Scientist: The target is a serine/threonine protein kinase from Actinomadura, possibly just one domain of it.

Target sequence: MTFTDPAEGVTRGLAFQRLGSSFQSPGDALASAIGQMKNDPDAYPDFEQESFDRDVSYKYGPAAELQFTFTKNGTPGRTRVRVFKSDGVFYQVLLATDQAHWDESVTYYEQFLRSLELTP

Starting nanobody, numbered sequentially: QVQLVESGGGLVQAGGSLRLSCAASGSVYSSGNMGWYRQAPGKQRELVAAIILGVFPLYADSVKGRFTISRDNAKNTVYLQMNSLKPGDTAVYYCNLDVWDGGDASDYWGQGTQVTVSS

The predicted pose of the binder on its target:
């Protein structure tokens, strides 16, 4: 399920995705994405990795978390993404905002992760 | 409403390359998820690659290092560059756009394009 803000030219949203089982680990999935973003400065201008933790404690199982910034359409943005595994299936929660809305938005990301209940 | 038009499928020998395109018609500038899924005969549809919320690239393990997703925002088009193709990549490839515009989630699919990789 995806929630987005339709504000012009600015990505603001919280996404939750079921990714399936075709991954080795949450950390490897995030590391692959980091590599692509670093190698595509036209798509990810001014890309900076702010943090990357391959071993995040989470209630469902193995998890990893990445936070990065890049300039999108002239606007500095920030993204935090957690990938986690539960019963062989990988999931992703991702928050993307412009930096001005980060402090408020990150509390929704944290609240979503804390309250998330996977349905069979 | 949004229509997705895929192109670029076909028959190719193992080791070859194809480039798929998916053009979205209509007003679709949003931070939604756009990407590619595939379905082989007798199998479930599976994610191949996507750009999540317009910012985060995601690949299935089976294609990473060989496939590259990209997006041209000016044309509302997503591309899938497929290199080093294998017979196991044979499938119908579907473009997907998943957007949410303030209260409604909308999930759009293309009609699919066949990719056949012969050995």
């Amino acid at each position: 399920m995806t929630f987005t803000d339709p504000a012009e030219g600015v990505t603001r949203g919280l996404a939750f995705q079921r990714l399936g089982s075709s991954f080795q680990s949450p950390g490897d999935a995030l590391a692959s994405a980091i590599g692509q973003m670093k190698n595509d400065p036209d798509a990810y201008p001014d890309f900076e990795q702010e943090s990357f933790d391959r071993d995040v404690s989470y209630k469902y199982g193995p998890a990893a978390e990445l936070q990065f910034t890049f300039t999108k359409n002239g606007t500095p943005g920030r993204t935090r993404v957690r990938v986690f595994k539960s019963d062989g299936v990988f999931y992703q929660v991702l928050l993307a905002t412009d930096q001005a809305h980060w402090d408020e938005s990150v509390t929704y990301y944290e609240q979503f992760l804390r309250s998330l209940e996977l349905t069979p | 409403q949004v229509q997705l038009v895929e192109s670029g499928g076909g028959l190719v020998q193992a080791g070859g390359s194809l480039r798929l395109s998916c053009a979205a018609s209509g007003s679709v500038y949003s931070s939604g998820n756009m990407g590619w899924y595939r379905q082989a005969p007798g199998k479930q549809r599976e994610l191949v690659a996507a750009i999540i919320l317009g910012v985060f690239p995601l690949y299935a393990d089976s294609v990473k290092g060989r496939f590259t997703i990209s997006r041209d925002n000016a044309k509302n088009t997503v591309y899938l560059q497929m290199n080093s193709l294998k017979p196991g990549d044979t499938a119908v490839y579907y473009c997907n756009l998943d957007v949410w515009d303030g209260g409604d989630a909308s999930d759009y699919w293309g009609q699919g394009t066949q990719v056949t990789v012969s050995s």

All structures and binding effects here are computed predictions, not experimental findings.

Is the V55L variant predicted to bind more tightly or more loosely than the starting nanobody?

Colleague: Neither; predicted affinity is about the same. Binder Val55, in CDR2, makes a backbone hydrogen bond to target Tyr44 and rests against Phe70. Leucine does both too, so its extra carbon seems to add little. The starting design remains the template, the best design so far.

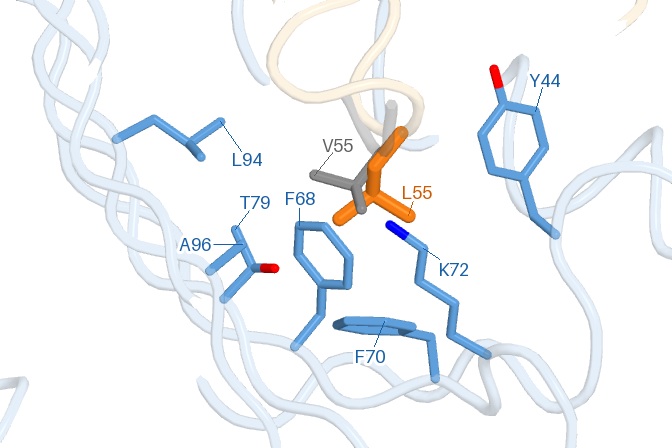
V55L near target Tyr44 and Phe70, with the old side chain gray, the new one orange and target residues blue. In every panel, a dashed line is a polar contact in that particular model; the text counts only contacts that most of the models share.

Scientist: True or false: with F56L, the binder is no longer predicted to bind as well as the template.

Colleague: False; it is predicted to bind better. Binder Phe56, in CDR2, fills a largely hydrophobic pocket between a target helix and strands. Leucine keeps target Ala33, Phe68, Val81 and Leu94 but gives up Leu30, Met37 and Gln92. Those losses don't explain a gain, though the smaller side chain may fit more comfortably. F56L enters the template.

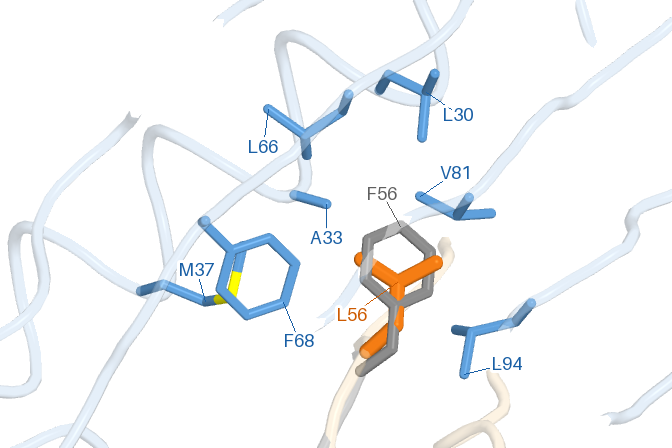
F56L among target Ala33, Phe68, Val81 and Leu94.

Scientist: True or false: V55S changes predicted binding very little.

Colleague: False; it deteriorates sharply, and no reliable complex emerges. In the template, binder Val55 touches target Phe70 and Leu94. Serine could still offer the backbone bond to target Tyr44, so the likely problem is losing the nonpolar surface that valine and leucine both supply.

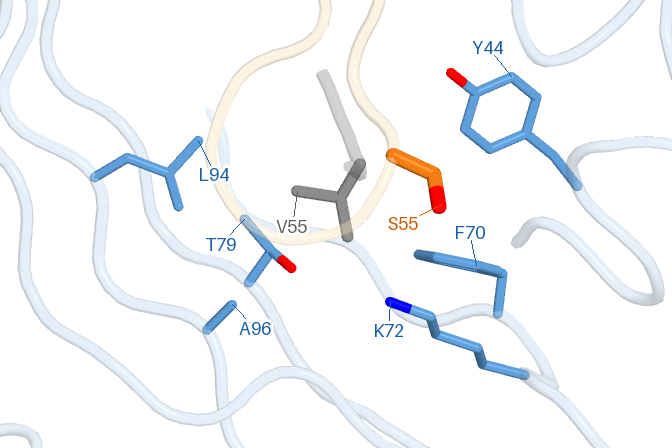
V55S near target Tyr44, Phe70 and Leu94.

Scientist: What is the expected outcome of L56E?

Colleague: Probably much diminished binding, with no dependable binding arrangement. Binder Leu56 nestles among target Ala33, Phe68, Val81 and Leu94. Glutamate would have to shed water and bury its charge among side chains that cannot compensate for it.

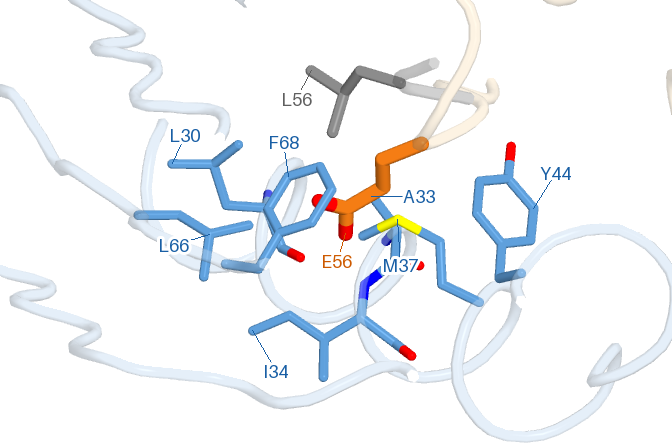
L56E laid onto the template's pose, near target Ala33, Met37 and Phe68.

Scientist: What would you expect from S31R together with L58Y?

Colleague: Expect much weaker binding; the model cannot place this variant convincingly. Binder Ser31, in CDR1, only grazes target Thr2 and Thr4, while Leu58, in CDR2, leans on target Leu19. Both replacements add bulk and might crowd the interface, but their effects can't be separated.

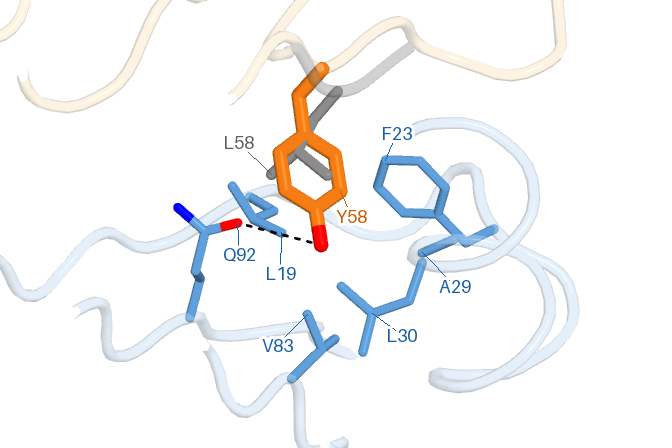
L58Y near target Leu19, Phe23 and Ala29.

Scientist: With L53A and L56F, is the variant a tighter or a looser binder?

Colleague: Much looser, by prediction. Binder Leu53, in CDR2, lies across target Thr2, Gly13, Leu14, Ala15 and Leu94, whereas alanine just brushes Lys72 and Leu94. Phe56 refills its pocket, though it has already fared worse there than leucine. Uncovering the target's strands plausibly adds to that cost.

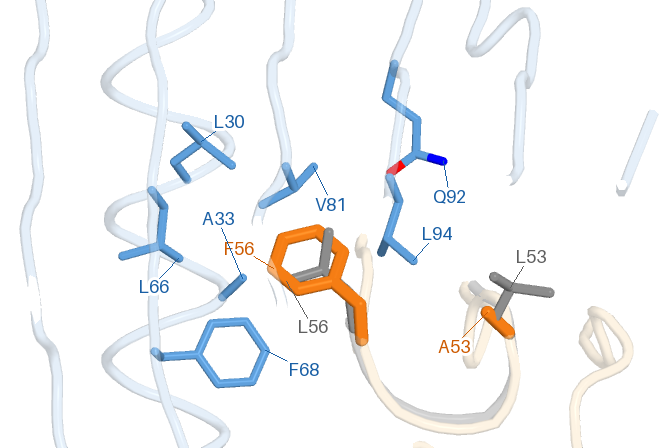
L56F and L53A, with target Leu30, Phe68, Val81 and Leu94.

Scientist: True or false: with G54L, the binder is expected to hold the target less well.

Colleague: False; it is expected to bind about as well. Binder Gly54, in CDR2, hardly reaches target Lys72, and leucine finds no lasting partner. A hydrophobic side chain presumably earns nothing without a surface to cover. The template keeps glycine.

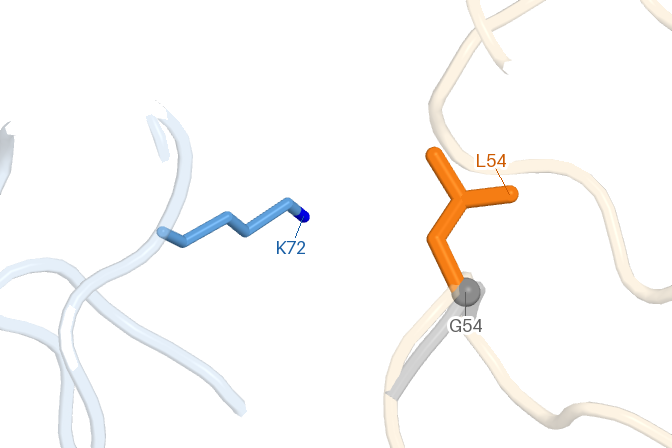
G54L near target Lys72.

Scientist: True or false: S30A with L56Q makes little difference to predicted binding.

Colleague: False; it falls steeply, and the variant's placement is uncertain. Binder Ser30, in CDR1, has no steady contact to lose. Suspicion therefore falls on Gln56, whose polar amide would replace leucine beside target Phe68 and Val81, although this pair doesn't isolate it.

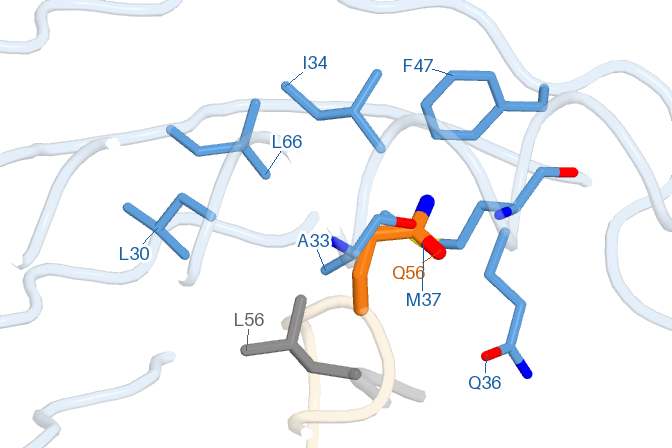
L56Q laid onto the template's pose, near target Leu30, Ala33 and Met37.

Scientist: What is the expected outcome of S30G with L56I?

Colleague: Probably greatly diminished binding. Binder position 30 makes no regular contact before or after. Ile56 retains target Ala33 and Leu94 and adds Met37, but loses Phe68 and Val81. Isoleucine branches closer to the backbone than leucine, so shape may matter as well as hydrophobicity. Glycine could also loosen CDR1.

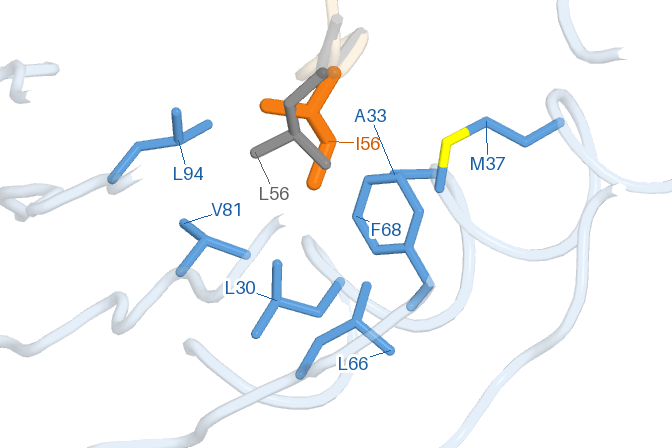
L56I among target Ala33, Met37, Phe68, Val81 and Leu94.

Scientist: What would you expect if L58N were applied?

Colleague: Expect far weaker binding, with no trustworthy model of the complex. Binder Leu58 meets target Leu19 in a hydrophobic contact. Asparagine is similar in size but polar, which suggests that this site needs a greasy partner.

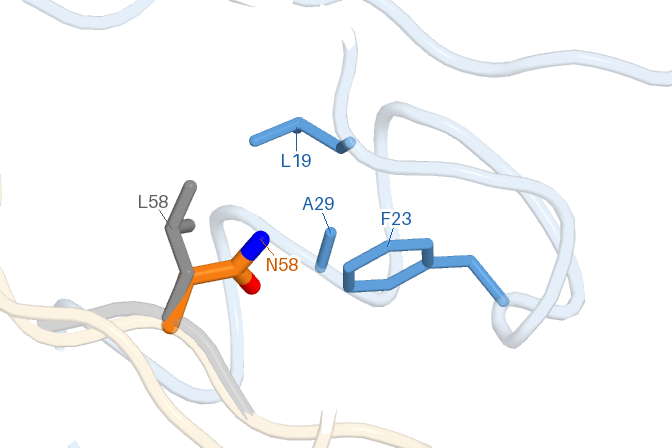
L58N laid onto the template's pose, near target Leu19, Phe23 and Ala29.

Scientist: Relative to the template, is I52V tighter or looser?

Colleague: Neither; computed affinity roughly matches. Binder Ile52, in CDR2, sits against target Gln92 and Leu94, and valine reaches both despite being a carbon shorter. Elsewhere, binder Asn33 loses its hydrogen bond to target Gln17 without evident cost. The template keeps isoleucine.

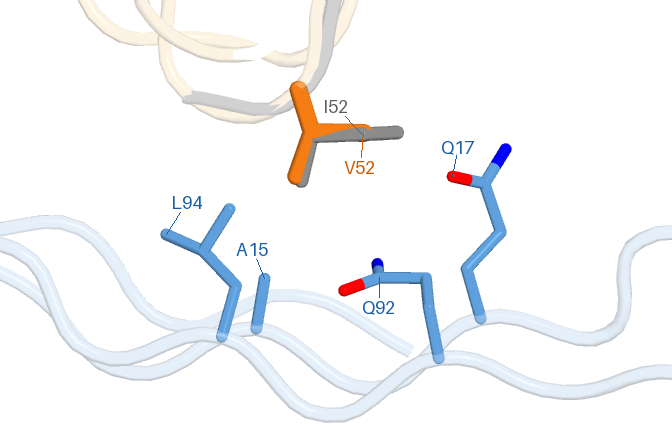
I52V beside target Gln92 and Leu94.

Scientist: True or false: with L56F and L58Y, the binder is predicted to fall short of the template.

Colleague: True, and by a wide margin, with no convincing docked structure. Aromatic rings replace the binder leucines facing target Phe68 and Leu19. Other designs with Phe56 form a complex, while both with Tyr58 fail to settle into one. That suggests tyrosine fits poorly at 58, though it never appears alone.

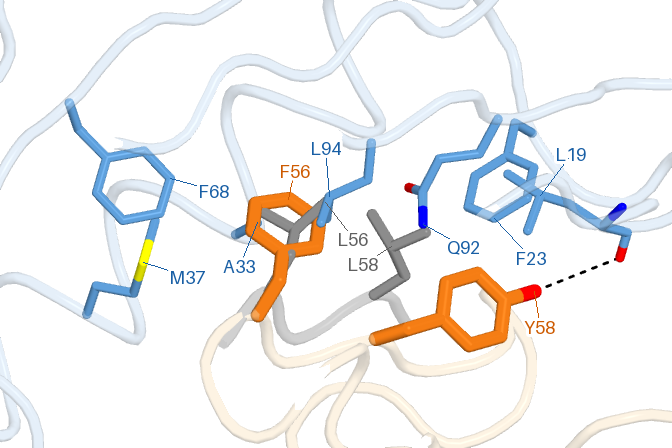
L56F and L58Y, with target Leu19, Phe23, Phe68 and Leu94.

Scientist: True or false: L56S leaves predicted binding nearly unchanged.

Colleague: False; it deteriorates severely, and the model finds no secure placement. Serine is too short and polar to stand in for binder Leu56 against target Phe68, Val81 and Leu94. It would probably leave the pocket largely empty.

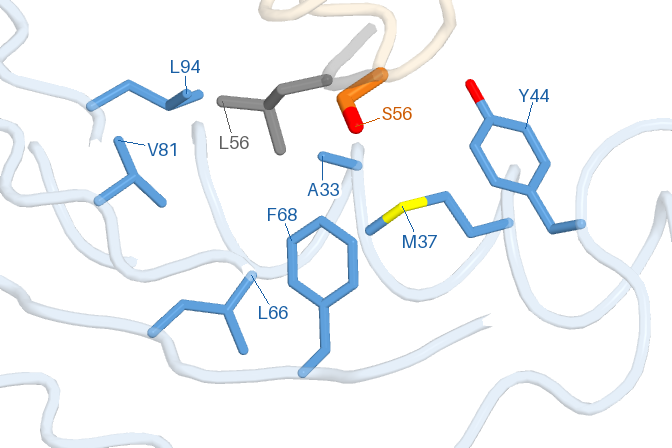
L56S laid onto the template's pose, near target Phe68, Val81 and Leu94.

Scientist: What outcome is expected for L53T?

Colleague: Probably diminished binding. Binder Thr53 keeps target Leu94 but loses leucine's contacts with Thr2, Gly13, Leu14 and Ala15. Glycine and alanine leave a low, open patch on that strand, and threonine seems too short to cover it.

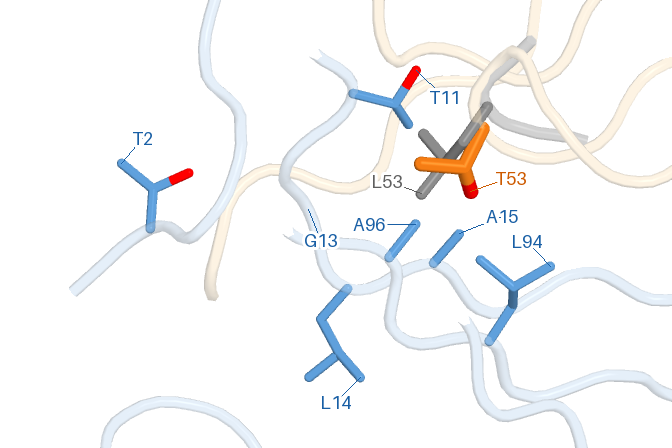
L53T near target Gly13, Ala15 and Leu94.

Scientist: What would you expect from N96T?

Colleague: Expect roughly unchanged binding. Binder Asn96, in CDR3, only skims target Gln17, and threonine has no persistent contact. So marginal an interaction apparently matters little, and the template stays.

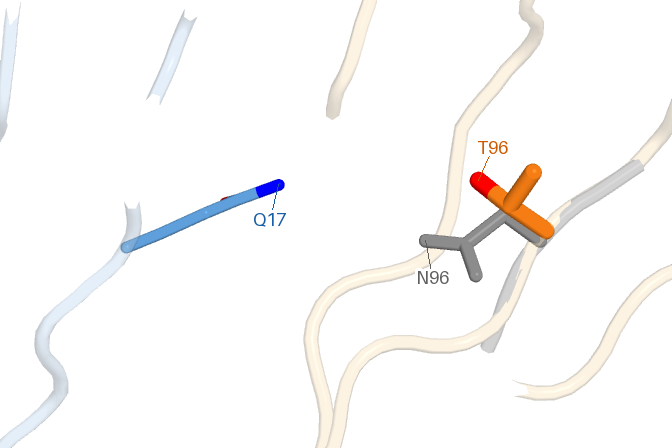
N96T near target Gln17.

Scientist: Is the variant with S31G and L53V tighter or looser?

Colleague: Looser, according to the prediction. Binder Gly31 keeps a faint touch on target Thr2 and loses Thr4. Val53, like threonine, retains only target Leu94. Since valine is nonpolar, the resemblance points to insufficient reach rather than polarity, although S31G may contribute.

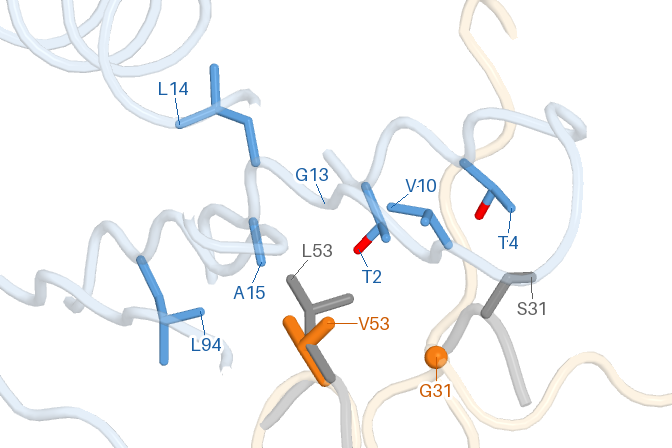
L53V and S31G, with target Thr2, Gly13, Ala15 and Leu94.

Scientist: True or false: with N33S, the binder is no longer expected to match the template.

Colleague: False; expected binding actually improves. Binder Asn33, in CDR1, hydrogen-bonds to target Gln17, whereas serine only lightly touches Ala15 and Gln17. Binder Tyr59 also loses its hydrogen bond to target Gln36. The contacts don't account for the improvement, but N33S joins the template.

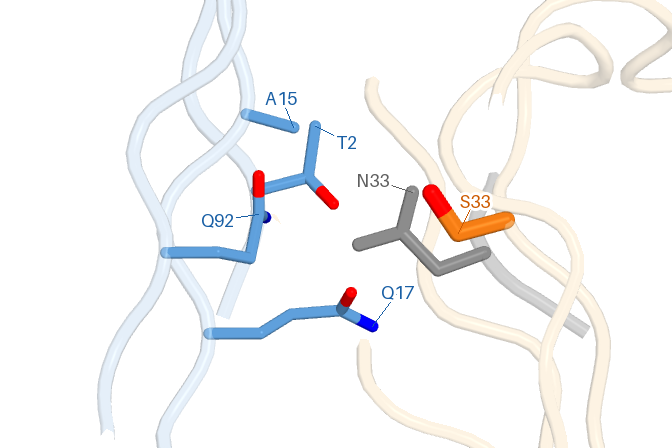
N33S near target Ala15 and Gln17.

Scientist: True or false: L53Y with D98N changes predicted binding very little.

Colleague: False; it improves greatly. Binder Tyr53 keeps target Gly13, Ala15 and Leu94, lets go of Leu14, extends to Thr11 and Ala96, and hydrogen-bonds to the backbone of Arg12. A flat ring with a polar tip seems well suited to this shallow surface.

In the binder's CDR3, Asp98 only grazes target Phe16 and Gln17, while neutral Asn98 settles against Gln17. Binder Val55 also trades target Leu94 for Phe68 and Thr79. Neither replacement can take sole credit, and both enter the template.

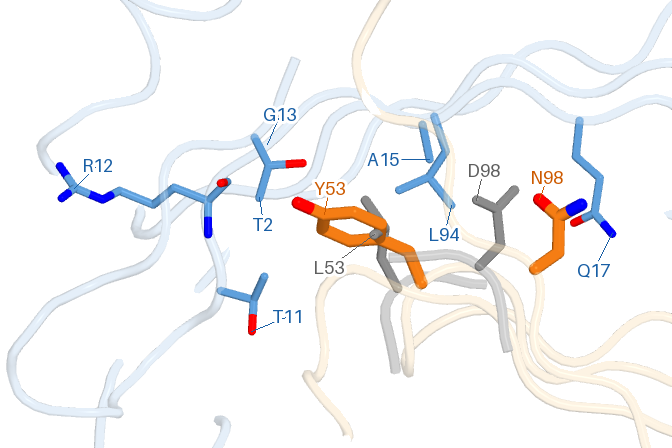
L53Y and D98N, with target Thr11, Arg12, Gly13, Gln17 and Leu94.

Scientist: What is the expected outcome of S30T with L56G?

Colleague: Probably much diminished binding, with no well-defined complex. Binder Ser30 has just a glancing contact with target Thr11. Gly56 removes the whole side chain from the pocket at target Phe68 and Val81 and makes the loop more flexible, so it is the likelier cause.

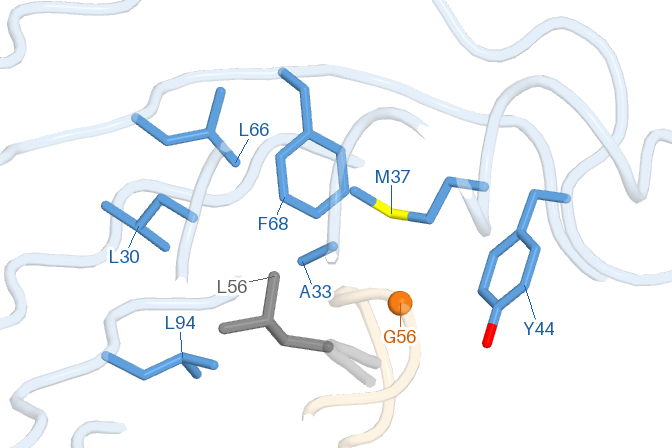
L56G near target Ala33, Phe68 and Leu94.

Scientist: Which design comes out best overall?

Colleague: The one carrying N33S, L53Y, F56L and D98N. It is predicted to bind far better than the starting nanobody, with a confidently modelled interface.

Final sequence: QVQLVESGGGLVQAGGSLRLSCAASGSVYSSGSMGWYRQAPGKQRELVAAIIYGVLPLYADSVKGRFTISRDNAKNTVYLQMNSLKPGDTAVYYCNLNVWDGGDASDYWGQGTQVTVSS

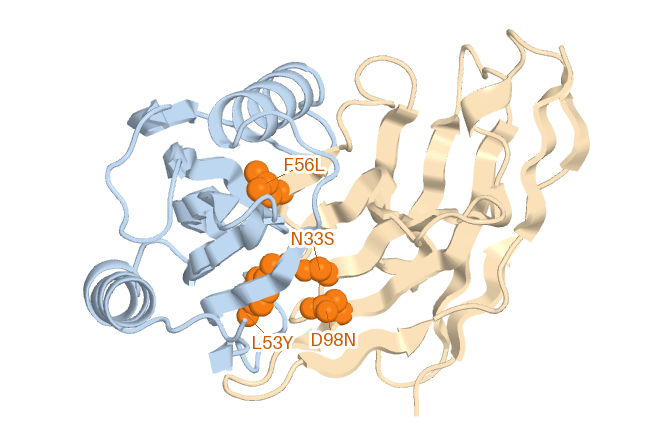
The whole final complex, with the target pale blue, the binder pale orange and side chains that differ from the start as orange spheres.

Scientist: What does this target want from a binder?

Colleague: The predictions favor a largely hydrophobic CDR2. Binder position 56 prefers leucine in the pocket formed by target Ala33, Phe68, Val81 and Leu94, with phenylalanine a poorer fit. Position 55 needs a nonpolar side chain against target Phe70, and 58 favors leucine against target Leu19. Position 53 needs reach across target Gly13 and Ala15, best supplied by tyrosine in combination with Asn98. Serine is favored over asparagine at 33, while the replacements at 52, 54 and 96 make little difference.

Around that core, binder Tyr59 and Asp61 hydrogen-bond to target Gln36 and Ser22 respectively, and binder Trp100 covers target Phe16 and Phe112, though no variant tests them. The predictions argue against polar or charged side chains at 56, serine at 55, asparagine at 58 and short side chains at 53. Isoleucine or glycine at 56 and tyrosine at 58 also look unfavorable, with the caution that each appears only alongside another replacement.